# Editing an antibody Fv against putative comE operon protein 1

Our target was putative comE operon protein 1 from Oceanococcus atlanticus.

Target sequence: MLLAVLIHTWVWAAPVNINTASRERLDEELSGIGSVLADRIVRYREAHGPFRSPDEIQNVPYIGVKTFEKNRQRIQVQD

Starting Fv, numbered sequentially along each chain: VH: EVQLVESGGGLVKPGGSLKLSCAASGFTFSSHYMSWVRQTPEKRLEWVAMINPVTGFPYYPDSVKGRFTISRDNAKNTLYLQMSSLRSEDTAMYYCARNTEDGAFDYWGQGTLVTVSS VL: DIQMTQSPASQSASLGESVTITCLASQTILYVLAWYQQKPGKSPQLLIYAADNLADGVPSRFSGSGSGTKFSFKISSLQAEDFVSYYCQQDLHGPITFGGGTKLEIK

Here is the predicted structure of the unmutated complex.
Amino acid sequence: MLLAVLIHTWVWAAPVNINTASRERLDEELSGIGSVLADRIVRYREAHGPFRSPDEIQNVPYIGVKTFEKNRQRIQVQD
Amino acid sequence: EVQLVESGGGLVKPGGSLKLSCAASGFTFSSHYMSWVRQTPEKRLEWVAMINPVTGFPYYPDSVKGRFTISRDNAKNTLYLQMSSLRSEDTAMYYCARNTEDGAFDYWGQGTLVTVSS
Amino acid sequence: DIQMTQSPASQSASLGESVTITCLASQTILYVLAWYQQKPGKSPQLLIYAADNLADGVPSRFSGSGSGTKFSFKISSLQAEDFVSYYCQQDLHGPITFGGGTKLEIK
């Protein structure tokens, strides 16, 4: 039981760097982020420069607090 | 019933300033992205500003960046557009519009006319 | 910036006919395209969102199709009130941009 719990947490905790990840990876890896929102993340960082903190993803149109909280453990801005 | 009512338009000389207002009713204003969209005398539609409902983060095209400031007062259900350094090219009907997450504008006001002329 | 090329700029047609209006995007906008109707002296009204979804209260004679870079808007069985102006618009990413418009005129 403990080993199964540890294996699950490792798989779900893989980080995503929102400054470098491709549209496809953002779409595939972040919960509640489909193709439209993934493209908006990329457009935001191209227009405004790199994200300085994970919570800045909420300035991407239609990414709100619930979507940010779902992905908090996965979102990073540096490797 | 969703209603958007713009005000504050008028005649302004080049280099002048003007502040537009949009009174919103019939929906939860504080949960919606809001935009200003203008229509030129040639009937071209041009988006000029959008504002995030939660963070207040503004979005602009290059044509107005640094000259226009969008803001909102969620307590008053009011959207604003502060325009400065106005040019003749800014002459247009200015609409307040509600954004949808599907990337459309589902409600528009009747507009307020801004004329920039010597 | 994503440029939206709308054609034709004007179109003549008779009552009961069908017409098709086209918008081409300079790069993919996936499906994030809307169509608007504008009557003289009035603000635009949303007809179609997300390429092919009718907005509430819009008659079924209006339809939209397409994805990627090429989108079509069709009016079937034209009625007198349909001879007005139409615009497409994208919001996949900023700046939000509109097509140049199509004025539909009765023959």

Nobody measured binding here; every structure and outcome came from computational prediction.

## The heavy-chain tyrosines and their neighbours

We began with heavy-chain Y59->W, and the variant was expected to be a weaker binder than the starting design. The tyrosine had hydrogen-bonded to the backbone of target N59 and rested against target P61. Tryptophan did neither, only grazing target Y44 and H48, and heavy-chain T55 lost its hydrogen bond to target N59. A new salt bridge between light-chain D91 and target R40 apparently could not compensate.

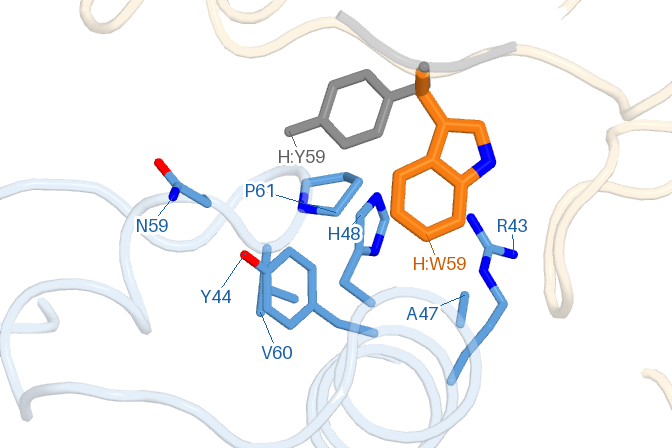
Heavy-chain Y59->W near target Y44, H48, N59 and P61, with the old side chain in gray, the new one in orange and target residues in blue. Here and below, any dashes link polar atoms that lie close in one sampled model; the text goes by what most predictions agree on, which may be fewer bonds.

The next step combined heavy-chain Y33->E with light-chain L30->R and L92->P, for what was expected to be a far weaker binder. Heavy-chain Y33 had lain against target P61 and Y62, hydrogen-bonding to the latter's backbone. Both leucines had touched target V36, and the backbone of light-chain L92 had bonded to target R40. The variant could not be placed reliably, so we could only suspect that losing these contacts hurt.

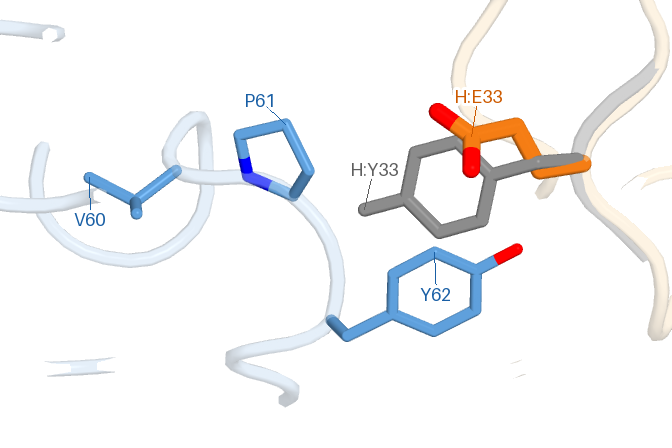
Heavy-chain Y33->E beside target V60, P61 and Y62, with the variant laid onto the earlier design's pose.

Then came heavy-chain Y59->R with light-chain L30->F and G94->R. Again, the expectation was a much weaker binder. The edits replaced the tyrosine at target N59 and P61, the leucine at target S35 and V36, and a glycine with no lasting contact. No dependable pose emerged to tell us what the replacements did.

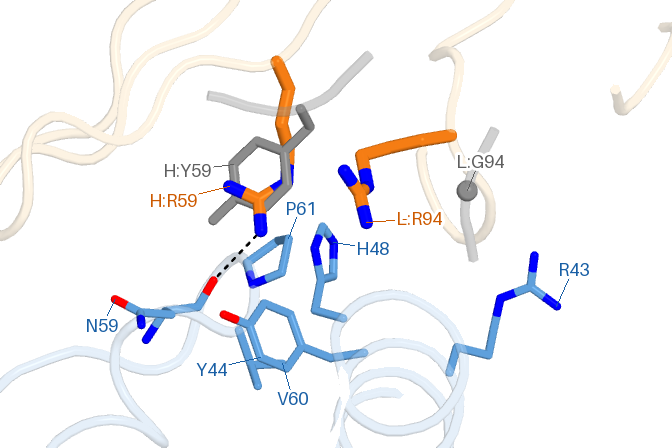
Heavy-chain Y59->R and light-chain G94->R, with target R43, Y44, N59 and P61.

With heavy-chain Y33->F, N99->Y and T100->S, the design was also expected to be a far weaker binder. All three original residues had met target Y62: Y33 through packing and a hydrogen bond, N99 faintly, and T100 through its backbone. Removing a hydroxyl at position 33 or adding bulk at 99 may have upset that site, but the pose was too uncertain to say.

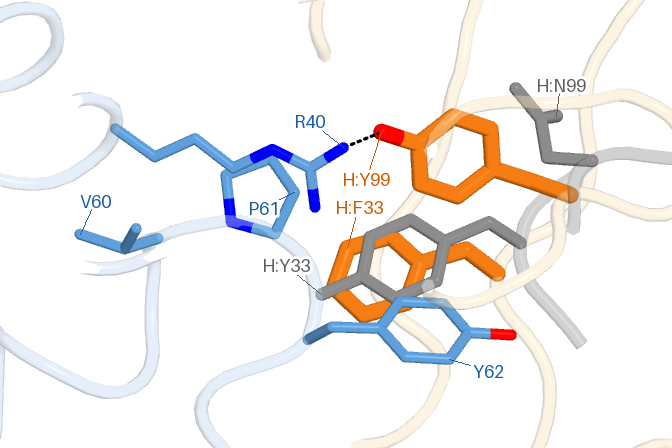
Heavy-chain Y33->F and N99->Y, with target R40, P61 and Y62.

Heavy-chain F57->V came alone and gave an expected weaker binder. The phenylalanine had spanned target Y44, H48 and N59, whereas valine scarcely reached the last of these, suggesting that this patch needed a broad side chain. Heavy-chain T55 also lost its hydrogen bond to target N59, although light-chain Q27 gained one to target R43. The starting design was still the running best.

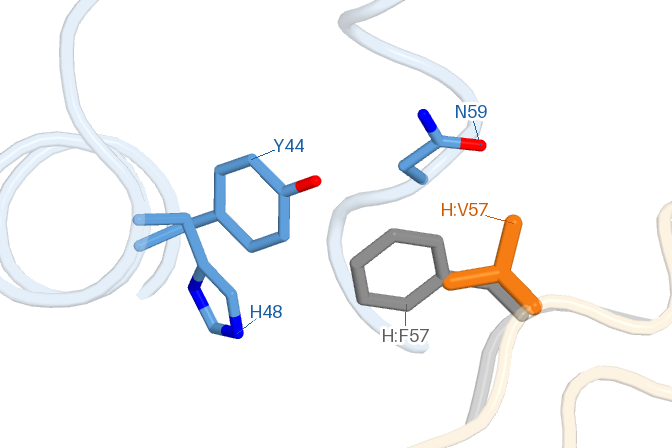
Heavy-chain F57->V beside target Y44, H48 and N59.

## The loops around target P61, Y62 and V36

Next we had heavy-chain N99->D with light-chain D91->N and G94->M, and this design was expected to be a stronger binder. Where the heavy-chain asparagine had only brushed target Y62, aspartate packed against it and formed a hydrogen bond, a natural role for a carboxylate beside a tyrosine. Light-chain N91 also bonded to target Y62 while keeping its backbone bond to target R40, and the methionine reached target P61.

Elsewhere, heavy-chain M50 met target Y62 and light-chain H93 bonded to target D39, while heavy-chain T100 and E101 loosened their hold on target Y62. A closer fit around target P61 and Y62 plausibly explained the gain, though no single edit could claim it. All three went into the running best.

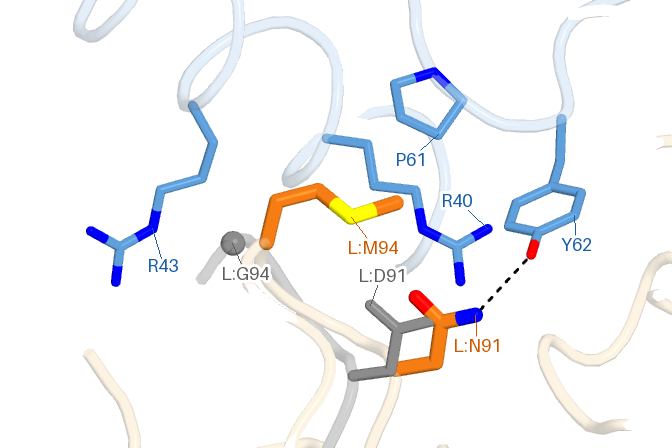
Light-chain D91->N and G94->M, with target R40, R43, P61 and Y62.

On that background came heavy-chain Y59->T and D99->E with light-chain L30->Y. A far weaker binder was expected. Threonine lost the tyrosine's contacts with target N59 and P61, and glutamate kept a hydrogen bond to target Y62 without the packing. Light-chain N91 lost its bond to target Y62, heavy-chain M50 left the same residue, and light-chain M94 left target P61. Those losses seemingly outweighed the new tyrosine's added contact with target D39 and a restored bond from heavy-chain T100 to target Y62.

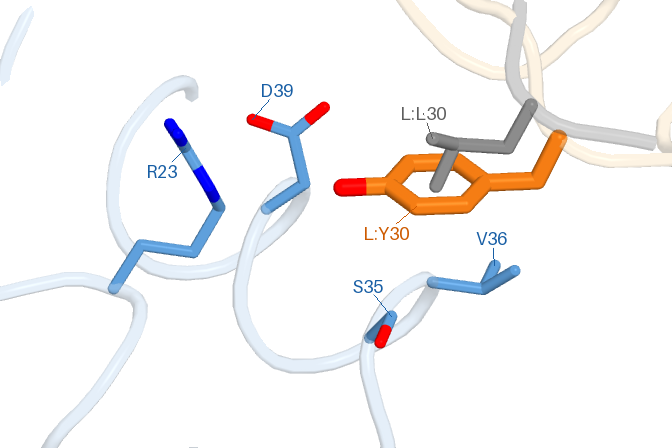
Light-chain L30->Y near target S35, V36 and D39.

Light-chain L30->P left the expected binding about where it was. Proline gave up the leucine's contact with target S35 but stayed against target V36, so the serine contact probably mattered little. The running best kept its leucine.

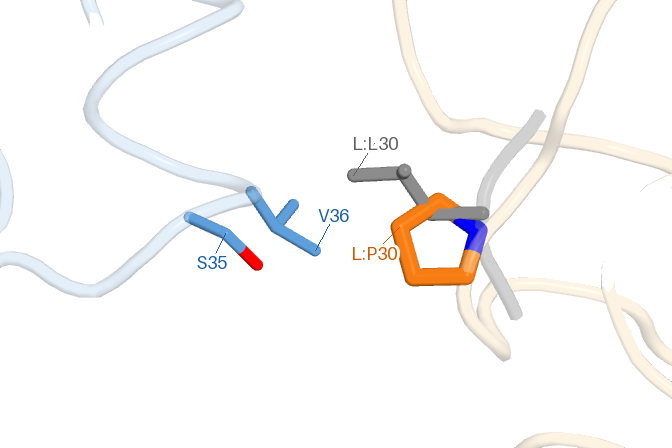
Light-chain L30->P beside target S35 and V36.

What about heavy-chain Y33->R? That variant was expected to be a much weaker binder, and it had no trustworthy pose. Here the position was tested alone, and a flexible, charged arginine was presumably a poor substitute for a ring that both covered target P61 and Y62 and offered a hydroxyl to the target backbone.

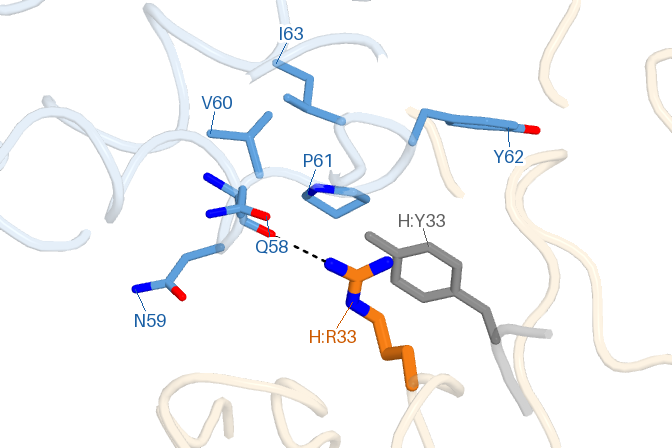
Heavy-chain Y33->R beside the target stretch from Q58 to I63.

Heavy-chain E101->G and F105->L, together with light-chain M94->G, were expected to make neither a stronger nor a weaker binder. Heavy-chain position 101 skimmed target Y62 before and after, and 105 had no regular contact either way. Light-chain glycine gave up the packing on target P61, hinting that the methionine was dispensable, unless the other edits masked its loss. None of these edits was kept.

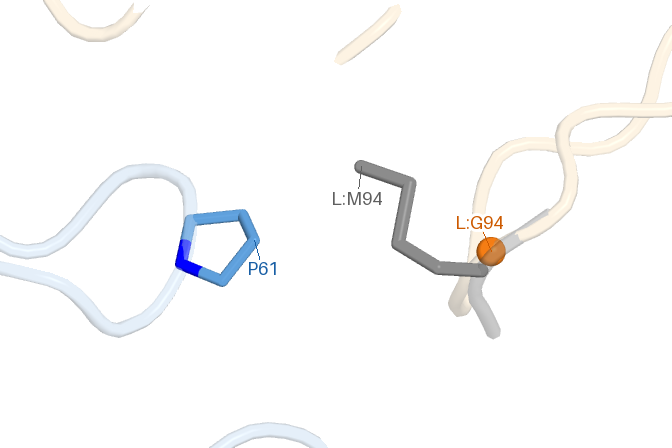
Light-chain M94->G beside target P61.

## Heavy-chain loops along target Q58 to Y62

Another step brought heavy-chain Y33->L, T55->F and Y59->E, yielding what was expected to be a far weaker binder. Leucine still touched target P61 and Y62 but could not form the backbone hydrogen bond. Phenylalanine lay against target D55 and Q58 without the threonine's bond to target N59. Glutamate bonded to target H48 instead of holding target N59 and P61. The likely lesson was that other contacts could not replace the hydrogen bonds to this target loop.

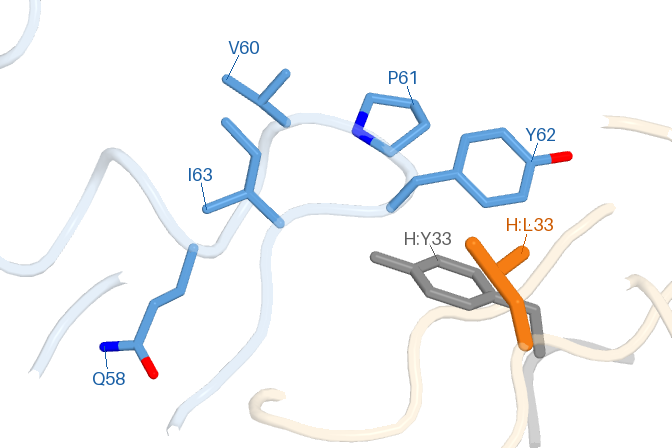
Heavy-chain Y33->L near target Q58, P61 and Y62.

After heavy-chain P58->K, the design was expected to be a stronger binder, and it became the running best. Neither proline nor lysine touched the target consistently, and heavy-chain M50 actually lost its packing against target Y62. The contacts did not explain this gain.

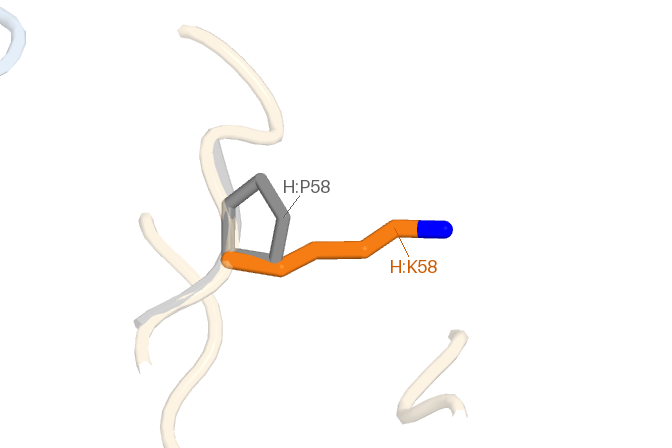
Heavy-chain P58->K, with no target residue close enough to be drawn.

Heavy-chain E101->N followed, and a stronger binder was expected again. Asparagine, like the glutamate, made only glancing contact with target Y62, but heavy-chain M50 and light-chain N91 now both packed against that tyrosine. The benefit may therefore have been indirect, with a shorter, neutral side chain letting other residues settle. This edit joined the running best.

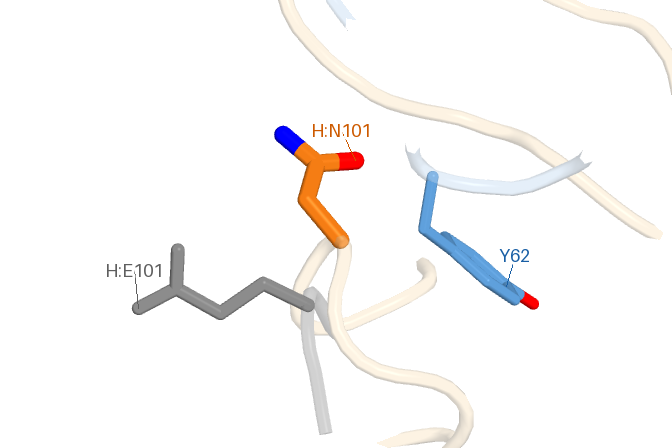
Heavy-chain E101->N beside target Y62.

## Around target V36, R40 and Y44

With light-chain Y31->E, we had an expected binder of about equal strength. The tyrosine had leaned on target V36, which glutamate hardly reached, so that contact appeared to contribute little. The running best was unchanged.

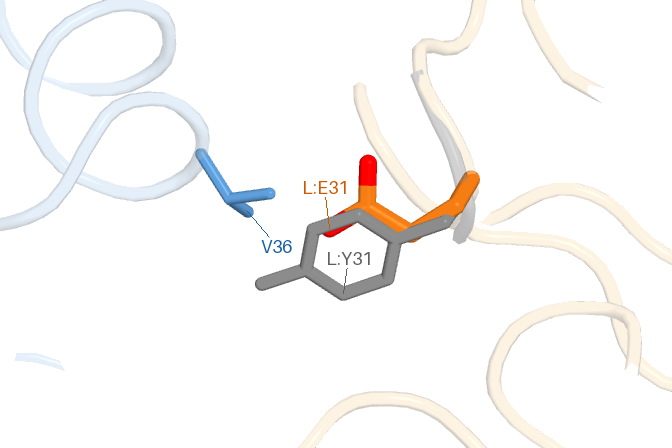
Light-chain Y31->E beside target V36.

The light-chain M94->R variant was expected to be a far weaker binder. Arginine kept the contact with target P61 but brought a positive charge close to target R40. Heavy-chain M50 and light-chain N91 stopped packing against target Y62, and heavy-chain V54 came away from target V65. Since glycine had been tolerated here, repulsion and the accompanying disturbance were a likelier cause than the missing methionine.

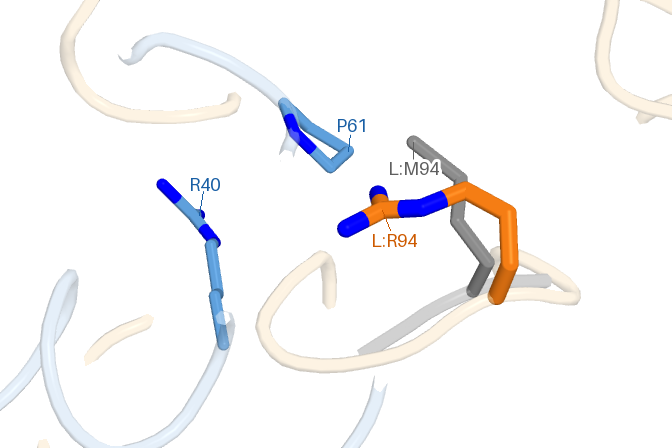
Light-chain M94->R with target R40 and P61.

Then heavy-chain V54->W, F57->E and D99->R arrived together, and the expectation was a much weaker binder. The original residues had engaged target V65, the target patch of Y44, H48 and N59, and target Y62, respectively. Swapping a ring for an acid or reversing the charge beside the target tyrosine could each have hurt, but without a credible pose we could not apportion blame.

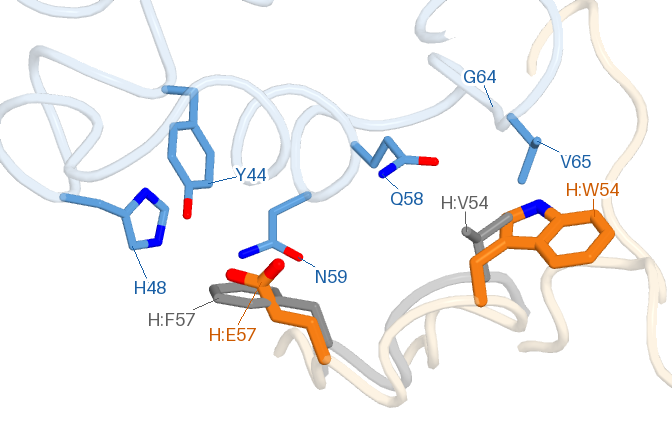
Heavy-chain F57->E and V54->W near target Y44, H48, N59 and V65, with the variant laid onto the earlier design's pose.

Light-chain Y31->W was expected to bind about as well as the running best. Tryptophan sat against target V36 as tyrosine had, while light-chain L92 lost its packing on target D39. The larger ring offered no evident advantage and was not carried forward.

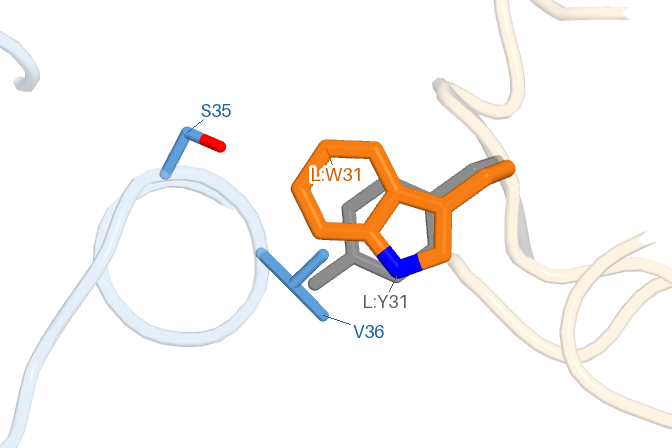
Light-chain Y31->W beside target S35 and V36.

## The whole interface

The best design overall carried heavy-chain P58->K, N99->D and E101->N with light-chain D91->N and G94->M. It was expected to be a far stronger binder than the start, and its interface was predicted with confidence.

Final sequence: VH: EVQLVESGGGLVKPGGSLKLSCAASGFTFSSHYMSWVRQTPEKRLEWVAMINPVTGFKYYPDSVKGRFTISRDNAKNTLYLQMSSLRSEDTAMYYCARDTNDGAFDYWGQGTLVTVSS VL: DIQMTQSPASQSASLGESVTITCLASQTILYVLAWYQQKPGKSPQLLIYAADNLADGVPSRFSGSGSGTKFSFKISSLQAEDFVSYYCQQNLHMPITFGGGTKLEIK

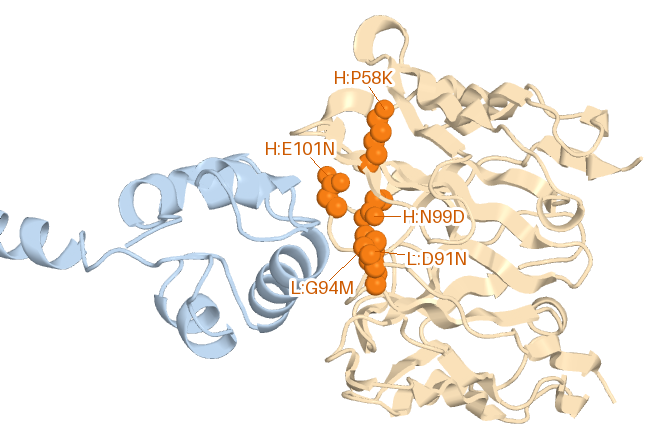
The final complex, with the target in pale blue, the binder in pale orange and side chains that differ from the start as orange spheres.

So what did this target want from a binder? Above all, the predictions favored packing combined with hydrogen bonds along target Q58 to Y62. That meant tyrosines at heavy-chain 33 and 59, each bonding to the target backbone, supported by the small polar heavy-chain N52 and T55. It also meant a broad ring at heavy-chain 57, against target Y44 and H48.

Around target P61 and Y62, they favored aspartate at heavy-chain 99, asparagine at light-chain 91 and methionine at light-chain 94 as a set, though the methionine may have been optional. Lysine at heavy-chain 58 and asparagine at heavy-chain 101 helped without new contacts of their own. Light-chain 91 and 92 held target R40 through their backbones, while light-chain 30 and 31, over target V36, tolerated quite different side chains.

The predictions argued against replacing either of those heavy-chain tyrosines, shrinking heavy-chain F57, or placing a positive charge at light-chain 94, next to target R40.